# Nanobody replacements at the C-terminal helix of a YkuS family protein

The nanobody (VHH) covered the C-terminal helix of a YkuS family protein from Clostridia, along with the adjacent end of an earlier helix. This surface offered a cluster of leucines bordered by charged side chains. All structures were computed, and each change in binding described here was a prediction rather than a measurement.

Target sequence: MPRRVAVEKDLSAIGDHLAENGLEVERVDMTDLTPSRLQGYGAVVISGQTTNFMGMEDIKAKVPVIEAAGKTADEITAMVKERLLLQD

Starting nanobody: QVQLVESGGALVQPGGSLRLSCAASGFTSSIAVMRWYRQAPGKEREWVAAILLSDGYTTYEDSVKGRFTISRDDARNTVYLQMNSLKPEDTAVYYCAAREVDPDSRKNWRNSKPHWGQGTQVTVSS

Folding the sequences together gives this model.
Amino acid sequence: MPRRVAVEKDLSAIGDHLAENGLEVERVDMTDLTPSRLQGYGAVVISGQTTNFMGMEDIKAKVPVIEAAGKTADEITAMVKERLLLQD
Amino acid sequence: QVQLVESGGALVQPGGSLRLSCAASGFTSSIAVMRWYRQAPGKEREWVAAILLSDGYTTYEDSVKGRFTISRDDARNTVYLQMNSLKPEDTAVYYCAAREVDPDSRKNWRNSKPHWGQGTQVTVSS
């Protein structure tokens, strides 16, 4: 089953780029993520400026987290695709 | 054509160590997800460890974390599995598997099929 990619809402350009590259993107507010919602995602892309996000260590234990800071949209796309293949 | 050849399997005592090798050739893509699997007698094949050849990211099945290390040698197109603190439950045929990925593909990037080696036997017994 293809897995969706959660993208922090403020990363709109990155979300658009991932969708253009054939990924199923859901734009999320990171404060709304719960452990039960994580089972539907193959990766989570965050800005890297989120501090003290409740349950971040629990999220990192269940799903790959990619910080967008300092990376191009193409680099992030490659990182997402490779991590999704790890889960297939 | 893609070929994967495992080696290094042996009989070893509990607490011992082994290093498995997977020699890869014939890939036409610059990126592969390389994995080790194992299959014990009478059990389903299970995932053990994976490495992304593009950036060296690794991940492990919980039961082997801290004991097994997957690594790569890009100069020889070889992936290794270093197995320490071996236990009888680690007895299995170990298989190397690879999936090629094209990072620029907008379609069918998930359609690659895994390539499998023929396996190497690891036996942990007194």
């Amino acid at each position: 089953m293809p897995r969706r990619v959660a993208v922090e809402k403020d990363l709109s350009a990155i979300g658009d780029h991932l969708a253009e590259n054939g990924l199923e993107v859901e734009r999320v507010d990171m404060t709304d993520l719960t452990p039960s919602r994580l089972q539907g995602y193959g990766a989570v892309v965050i800005s890297g400026q989120t501090t003290n996000f409740m349950g971040m260590e629990d999220i990192k234990a269940k799903v790959p987290v990619i910080e967008a800071a300092g990376k191009t949209a193409d680099e992030i796309t490659a990182m997402v695709k490779e991590r999704l293949l790890l889960q297939d | 054509q893609v070929q994967l050849v495992e080696s290094g399997g042996a009989l070893v005592q509990p607490g011992g160590s082994l290093r498995l090798s997977c020699a890869a050739s014939g890939f036409t893509s610059s990126i592969a997800v390389m994995r080790w699997y194992r299959q014990a007698p009478g059990k389903e094949r299970e995932w053990v460890a994976a490495i992304l050849l593009s950036d060296g990211y690794t991940t492990y099945e919980d039961s082997v974390k801290g004991r097994f290390t997957i690594s790569r040698d890009d100069a020889r197109n070889t992936v290794y599995l270093q197995m320490n603190s071996l236990k009888p439950e680690d007895t299995a045929v170990y298989y190397c598997a690879a999936r090629e990925v094209d990072p620029d593909s907008r379609k069918n990037w998930r359609n690659s099929k895994p390539h499998w080696g023929q396996g190497t036997q690891v036996t942990v017994s007194s």

Residues are numbered sequentially along each chain, without an antibody numbering scheme. At the start, CDR2 lay against target Glu82, Arg83 and Leu86, binder Arg35 hydrogen-bonded to the backbone at the helix end, and CDR3 reached across target Lys81, Leu84 and Leu85. Each design was made from and compared with the reference, meaning the best design so far, initially the starting nanobody. All replacements were in the binder.

## 1. Arg106→Asp + Trp109→Ser

In CDR3, Arg106 hydrogen-bonded to the backbone of target Glu20, and Trp109 rested on target Leu23, Lys81, Leu84 and Leu85. Replacing both was predicted to be neutral. Neither new residue made steady contact, the pose shifted, and binder Arg110 lost its salt bridge to target Asp88. The contacts did not explain why these losses were tolerated.

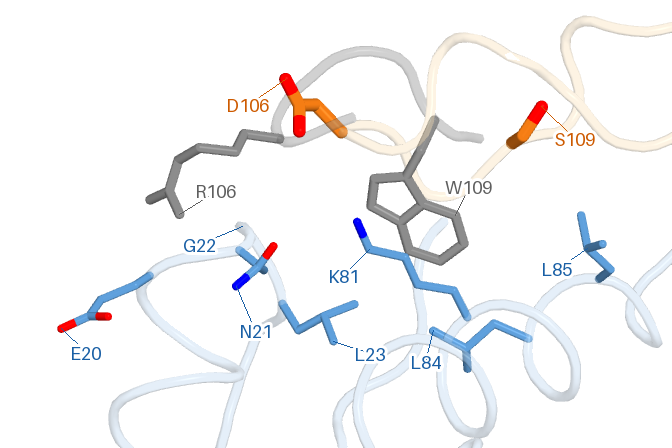
Arg106→Asp + Trp109→Ser near target Glu20, Leu23, Lys81 and Leu85, with old side chains gray, new ones orange and target residues blue. Only one of the repeated predictions is pictured each time, with dashes for its possible hydrogen bonds; the text follows the consensus of the predictions, so the two can differ.

## 2. Arg106→His

Arg106, which lay against target Glu20, was replaced alone. The predicted effect was negligible. His106 hydrogen-bonded to target Asn21, so one polar contact may have stood in for another.

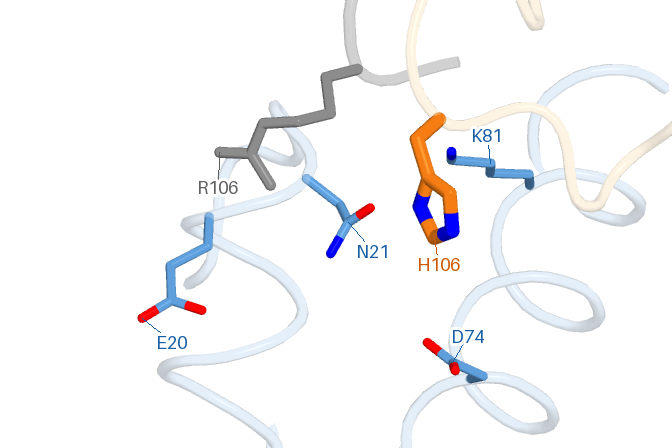
Arg106→His beside target Glu20 and Asn21.

## 3. Asp55→Lys + Thr59→Tyr

In CDR2, Asp55 formed a salt bridge with target Arg83 while sitting near the like charge of Glu82, and Thr59 touched target Leu86. The pair was predicted to be deleterious, and no reliable pose emerged. Lysine may have repelled Arg83, or tyrosine may have crowded Leu86, but the two effects could not be separated.

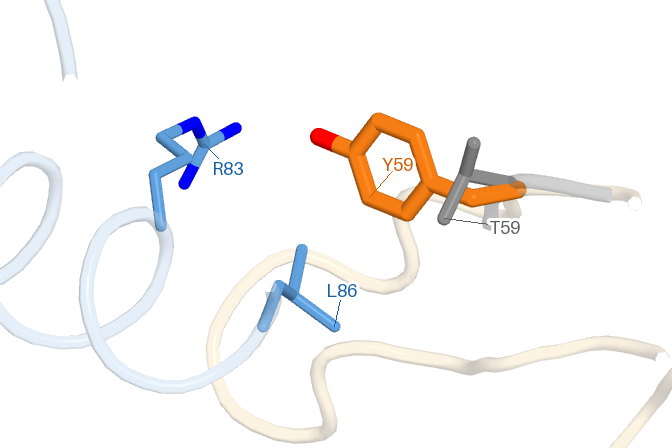
Thr59→Tyr laid onto the earlier design's pose, near target Arg83 and Leu86.

## 4. Ser54→Lys

Ser54 in CDR2 hydrogen-bonded to target Glu82. With lysine, predicted binding stayed about the same. Lys54 leaned against Glu82 without forming a salt bridge, suggesting that a nearby opposite charge offered little over the original hydrogen bond.

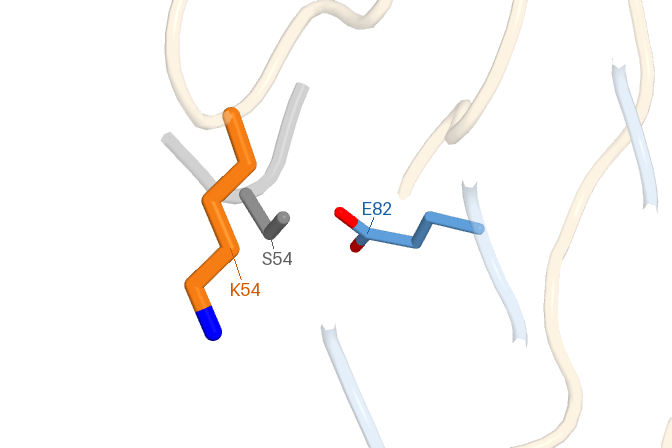
Ser54→Lys next to target Glu82.

## 5. Tyr57→Arg + Pro103→Ser

Tyr57 in CDR2 covered target Arg83 and Leu86, whereas Pro103 in CDR3 had no steady partner. The predicted effect was negative. The nanobody could not be placed with confidence, leaving no contacts to show which replacement was responsible.

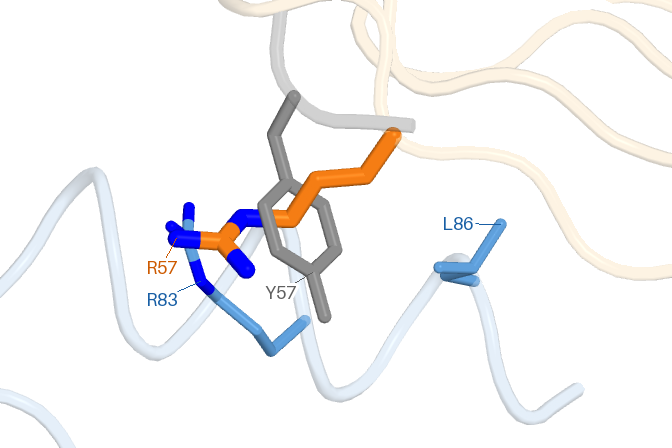
Tyr57→Arg near target Arg83 and Leu86.

## 6. Pro103→Ile

Pro103, still without a lasting target contact, was changed alone. This replacement was predicted to be beneficial, and the design became the reference. Ile103 packed against target Ala78 and Glu82, and its backbone hydrogen-bonded to target Lys81. Binder Tyr57 also gained contact with target Pro64, and binder Arg106 with target Asn21. Exchanging the constrained proline ring for a larger nonpolar side chain probably let the loop settle onto the helix.

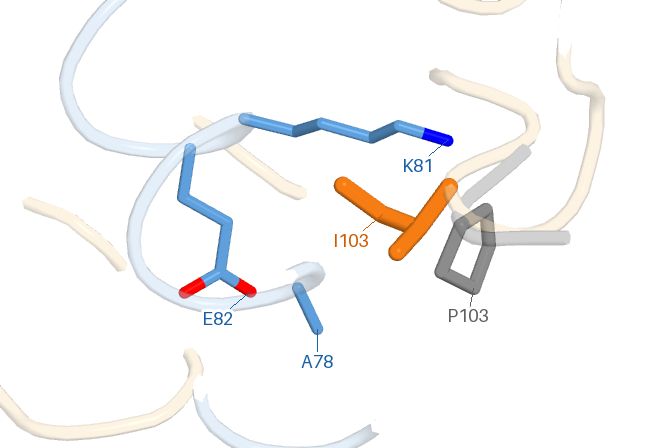
Pro103→Ile with target Ala78, Lys81 and Glu82.

## 7. Ala50→Met + Arg99→Tyr

Ala50 in CDR2 only grazed target Leu86, and Arg99 in CDR3 formed a salt bridge with target Asp88. Together the replacements were predicted to be strongly deleterious. No dependable pose was found. Added bulk around the helix end was a plausible cause, though neither residue could be singled out.

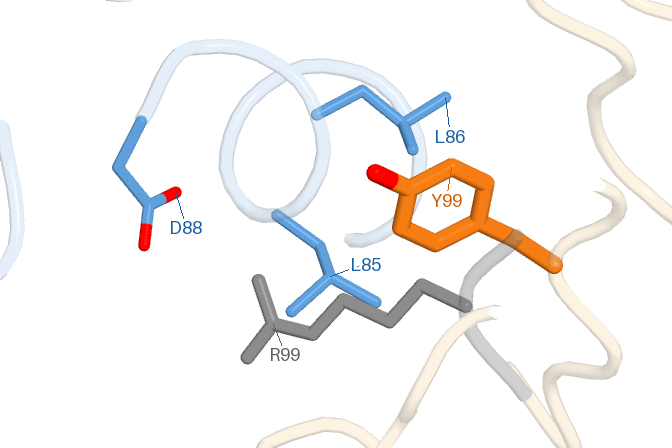
Arg99→Tyr near target Leu85, Leu86 and Asp88.

## 8. Arg99→Gln

Arg99, paired with target Asp88, gave way to an uncharged polar residue. The change was predicted to be neutral. Gln99 just brushed target Leu85, and binder Ile103 lost contact with target Glu82. The salt bridge appeared dispensable, perhaps because binder Arg110 also paired with Asp88.

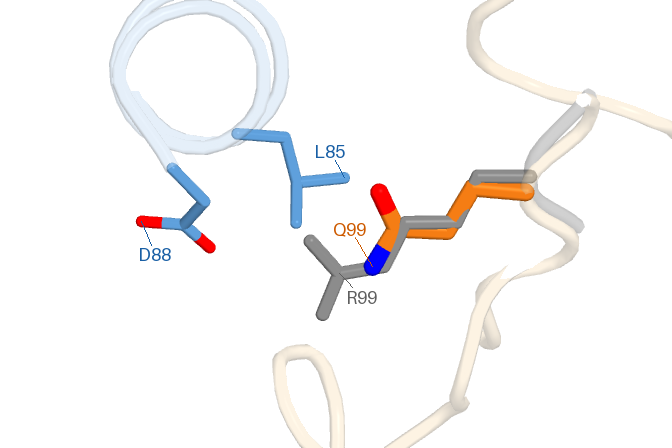
Arg99→Gln beside target Leu85 and Asp88.

## 9. Arg110→Leu

Arg110 in CDR3 engaged three target residues: it hydrogen-bonded to the Leu84 backbone, touched Leu85 and formed a salt bridge with Asp88. Leucine had a negative predicted effect. Leu110 contacted target Arg3 instead, and binder Arg106 stopped packing against target Glu20. The helix end probably suited a positively charged hydrogen-bond donor, a role leucine could not fill.

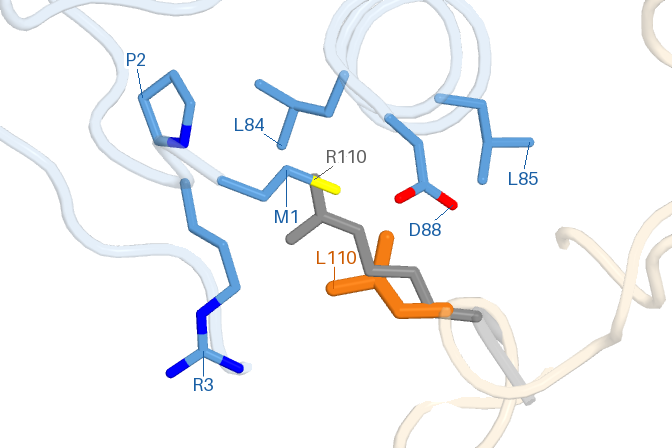
Arg110→Leu among target Arg3, Leu84, Leu85 and Asp88.

## 10. Tyr57→Phe + Arg99→Gly

Tyr57 lay on target Pro64, Arg83 and Leu86, while Arg99 paired with target Asp88. Little net change was predicted. Phe57 kept Pro64 and Leu86, and Gly99 scarcely reached target Leu85. Framework residues Tyr37 and Trp47 gained hydrogen bonds to the target backbone at Asp88 and Leu86, respectively, possibly offsetting packing lost by binder Leu52 and Ile103.

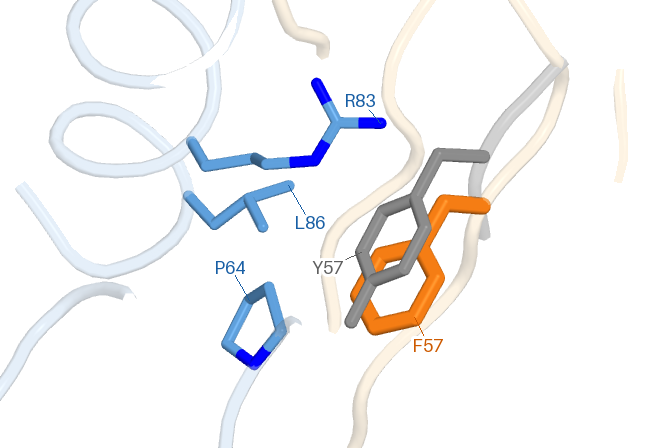
Tyr57→Phe with target Pro64, Arg83 and Leu86.

## 11. Tyr57→Arg + Asp104→Tyr

Tyr57 spanned target Pro64, Arg83 and Leu86, and Asp104 in CDR3 made only glancing contact with target Lys81. The combination was predicted to be neutral. Arg57 lay against Arg83 despite their like charges, while Tyr104 reached target Asp74 and Ala78. New aromatic packing may have balanced a less suitable residue at position 57.

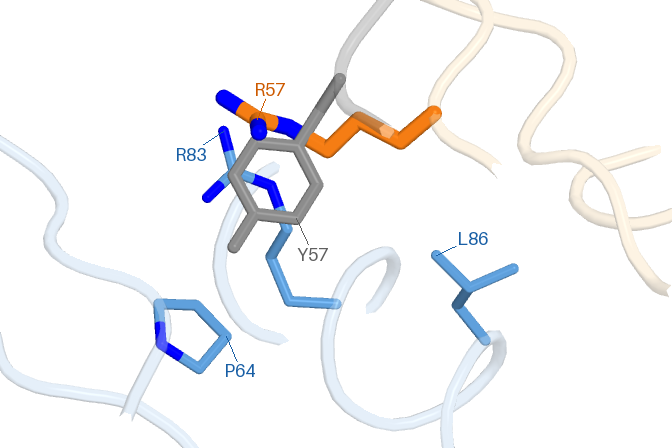
Tyr57→Arg near target Pro64, Arg83 and Leu86.

## 12. Arg99→His + Val101→Ile

In CDR3, Arg99 bridged to target Asp88 and Val101 touched target Leu85. The prediction was essentially unchanged. His99 rested on Leu85, and Ile101 extended across target Lys81, Glu82 and Leu85. Binder Ile103 and Trp109 lost Glu82 and Leu85, respectively, so packing seemed largely redistributed.

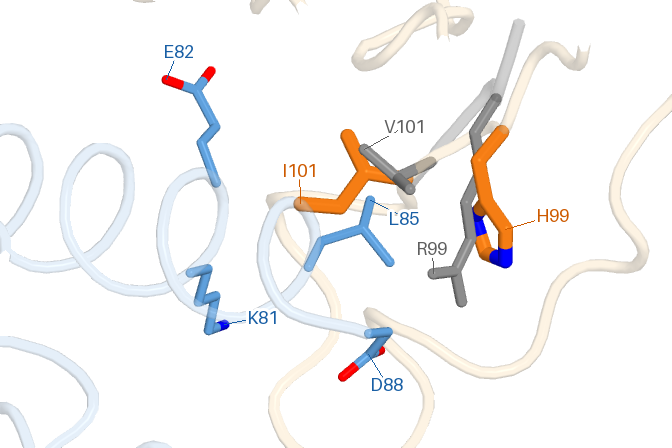
Arg99→His + Val101→Ile with target Lys81, Glu82, Leu85 and Asp88.

## 13. Trp109→Tyr

Trp109 sat against target Leu23, Lys81, Leu84 and Leu85. The smaller aromatic residue was predicted to be deleterious. Tyr109 touched target Lys81, Glu82 and Leu85 but missed Leu23 and Leu84, and binder Val101 and Ile103 also lost contacts. Tryptophan probably supported this loop arrangement better, although design 1 had tolerated its loss with a second replacement and a shifted pose.

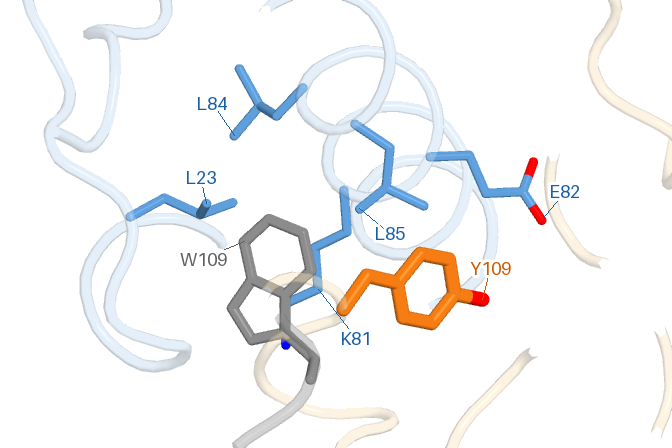
Trp109→Tyr among target Leu23, Lys81, Glu82, Leu84 and Leu85.

## 14. Tyr57→Leu + Val101→Ile

Tyr57 contacted target Pro64, Arg83 and Leu86, and Val101 contacted target Leu85. The predicted effect was positive, and both replacements entered the reference. Leu57 retained Arg83 and Leu86, Ile101 added target Lys81 and Glu82, and binder Arg99 gained Leu85. Binder Ile103 and Trp109 lost the same contacts as in design 12. The aliphatic pair may have fitted the helix more closely, but neither replacement was tested alone.

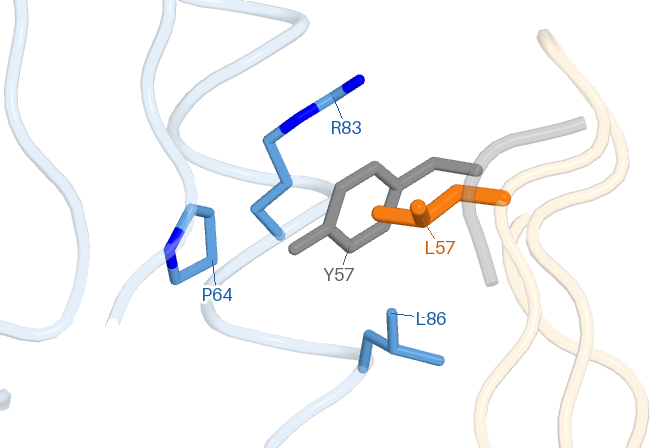
Tyr57→Leu beside target Pro64, Arg83 and Leu86.

## 15. Arg35→His + Leu52→Tyr

Arg35 in CDR1 hydrogen-bonded to the backbone of target Leu85 and Leu86, while Leu52 in CDR2 lay on target Glu82, Arg83 and Leu86. A large negative effect was predicted, and the pose was uncertain. Histidine may have been too short to reach the backbone, or tyrosine too bulky for the space against the helix.

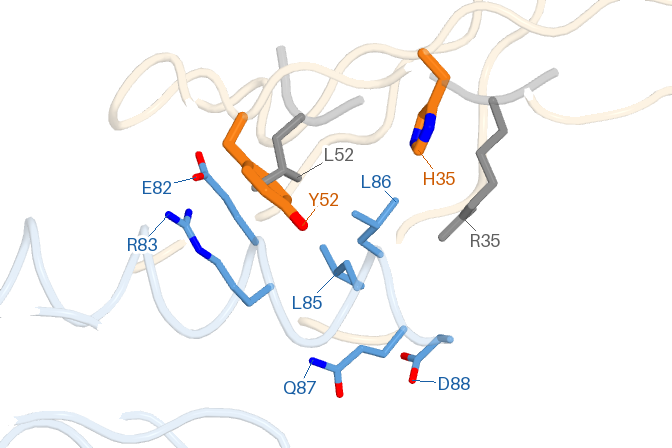
Arg35→His + Leu52→Tyr near target Glu82, Arg83, Leu85 and Leu86.

## 16. Trp109→Tyr

In the reference carrying Leu57 and Ile101, Trp109 touched target Leu23, Lys81 and Leu84. Tyrosine was again predicted to be deleterious. It kept Leu23 and Lys81 but not Leu84. Both tyrosine designs lost that contact, suggesting that the reach of the larger indole ring mattered in this pose.

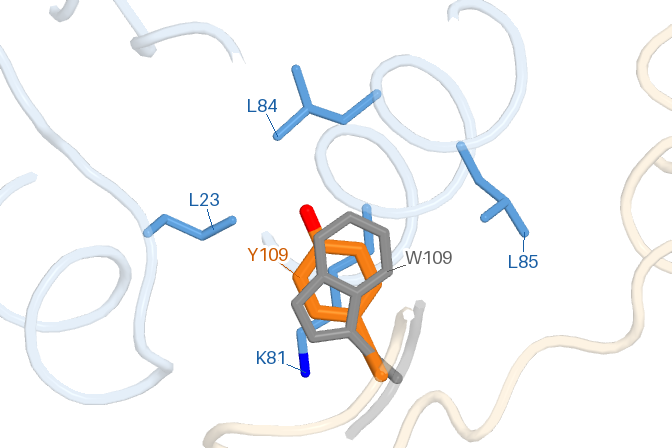
Trp109→Tyr with target Leu23, Lys81, Leu84 and Leu85.

## 17. Thr59→Ile + Arg99→Gln

Thr59 made only slight contact with target Leu86, and Arg99 touched target Leu85 while pairing with Asp88. This design was predicted to be beneficial and took over as the reference. Ile59 packed against target Leu86 and Gln87, and Gln99 kept Leu85. Binder Arg35 lost its hydrogen bond to Leu86, and binder Leu52 its contact with target Arg83. Since Arg99→Gln alone had been neutral, the added nonpolar packing of Ile59 was the likelier cause, though that comparison involved an earlier reference.

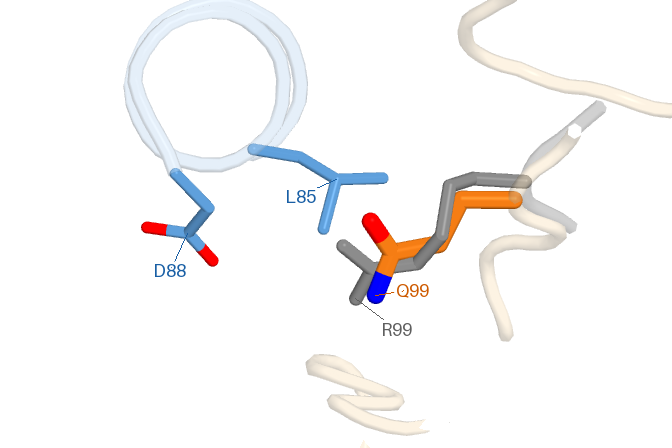
Arg99→Gln near target Leu85 and Asp88.

## 18. Ile101→Leu + Ser105→Arg

In CDR3, Ile101 covered target Lys81, Glu82 and Leu85, and the Ser105 backbone hydrogen-bonded to Lys81. Replacing them had a negative predicted effect. Leu101 kept the same partners, but Arg105 hardly touched Lys81, and binder Ile103 lost its hydrogen bond and packing there. A looser hold on that lysine was the likely cost, and either replacement could have caused it.

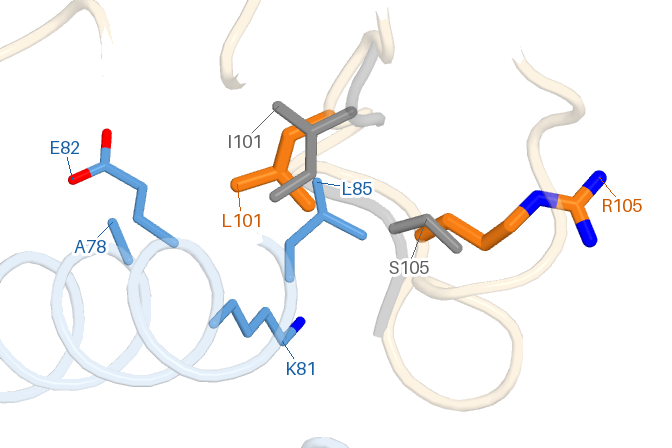
Ile101→Leu + Ser105→Arg with target Ala78, Lys81, Glu82 and Leu85.

## 19. Gln99→Ile

Gln99 rested against target Leu85. Isoleucine was predicted to be strongly deleterious. It still touched Leu85, and binder Arg35 gained contact with target Asp88, but binder Arg110 lost its hydrogen bond to the backbone of target Leu84. Branching close to the backbone may have distorted CDR3, although the contacts did not fully explain so large an effect.

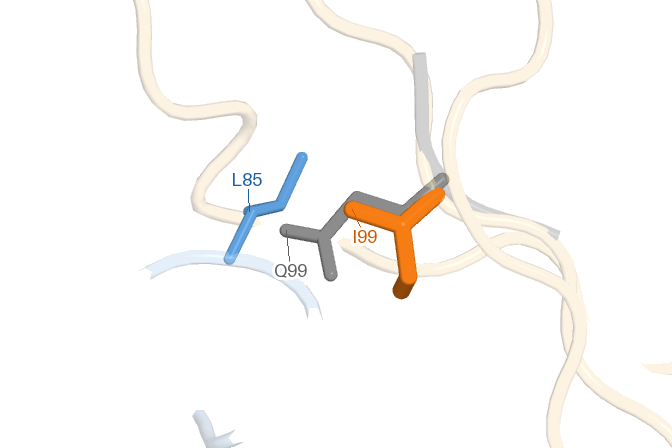
Gln99→Ile beside target Leu85.

## The final design and what the predictions favored

Design 17 was the best overall, carrying Tyr57→Leu + Thr59→Ile + Arg99→Gln + Val101→Ile + Pro103→Ile. Its predicted binding was far better than that of the starting nanobody, and its interface was modelled with moderate confidence.

Final nanobody: QVQLVESGGALVQPGGSLRLSCAASGFTSSIAVMRWYRQAPGKEREWVAAILLSDGLTIYEDSVKGRFTISRDDARNTVYLQMNSLKPEDTAVYYCAAQEIDIDSRKNWRNSKPHWGQGTQVTVSS

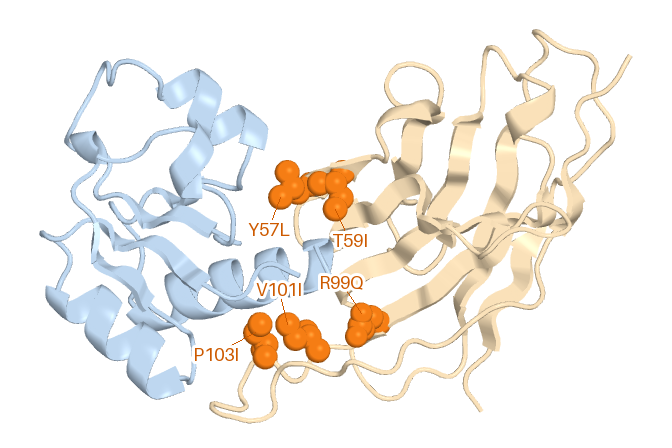
The whole final complex, with the target pale blue, the binder pale orange and side chains that differ from the start as orange spheres.

The predictions favored aliphatic side chains along the target's C-terminal helix. Binder Leu52, Leu57 and Ile59 surrounded target Leu86, while binder Ile101 and Ile103 covered the helix face from Ala78 to Leu85. Only Ile103 was shown to help as a single replacement. At binder position 109, tryptophan was preferred to tyrosine against target Leu23 and Leu84.

Polar contacts framed this packing. Binder Arg35 and Arg110 hydrogen-bonded to the backbone at the helix end, binder Asp55 paired with target Arg83, and the CDR3 backbone held target Lys81. The case for Arg110 was the most direct, since it was replaced alone. Binder positions 54 and 106 accepted other polar residues, and position 99 suited glutamine without needing a salt bridge.

The predictions argued against isoleucine at binder position 99, leucine at 110 and tyrosine at 109. On the less specific evidence of paired replacements, they also favored keeping the acid at 55, avoiding extra bulk at 50 and 52, avoiding tyrosine at 59 and 99, and preserving the loop around target Lys81.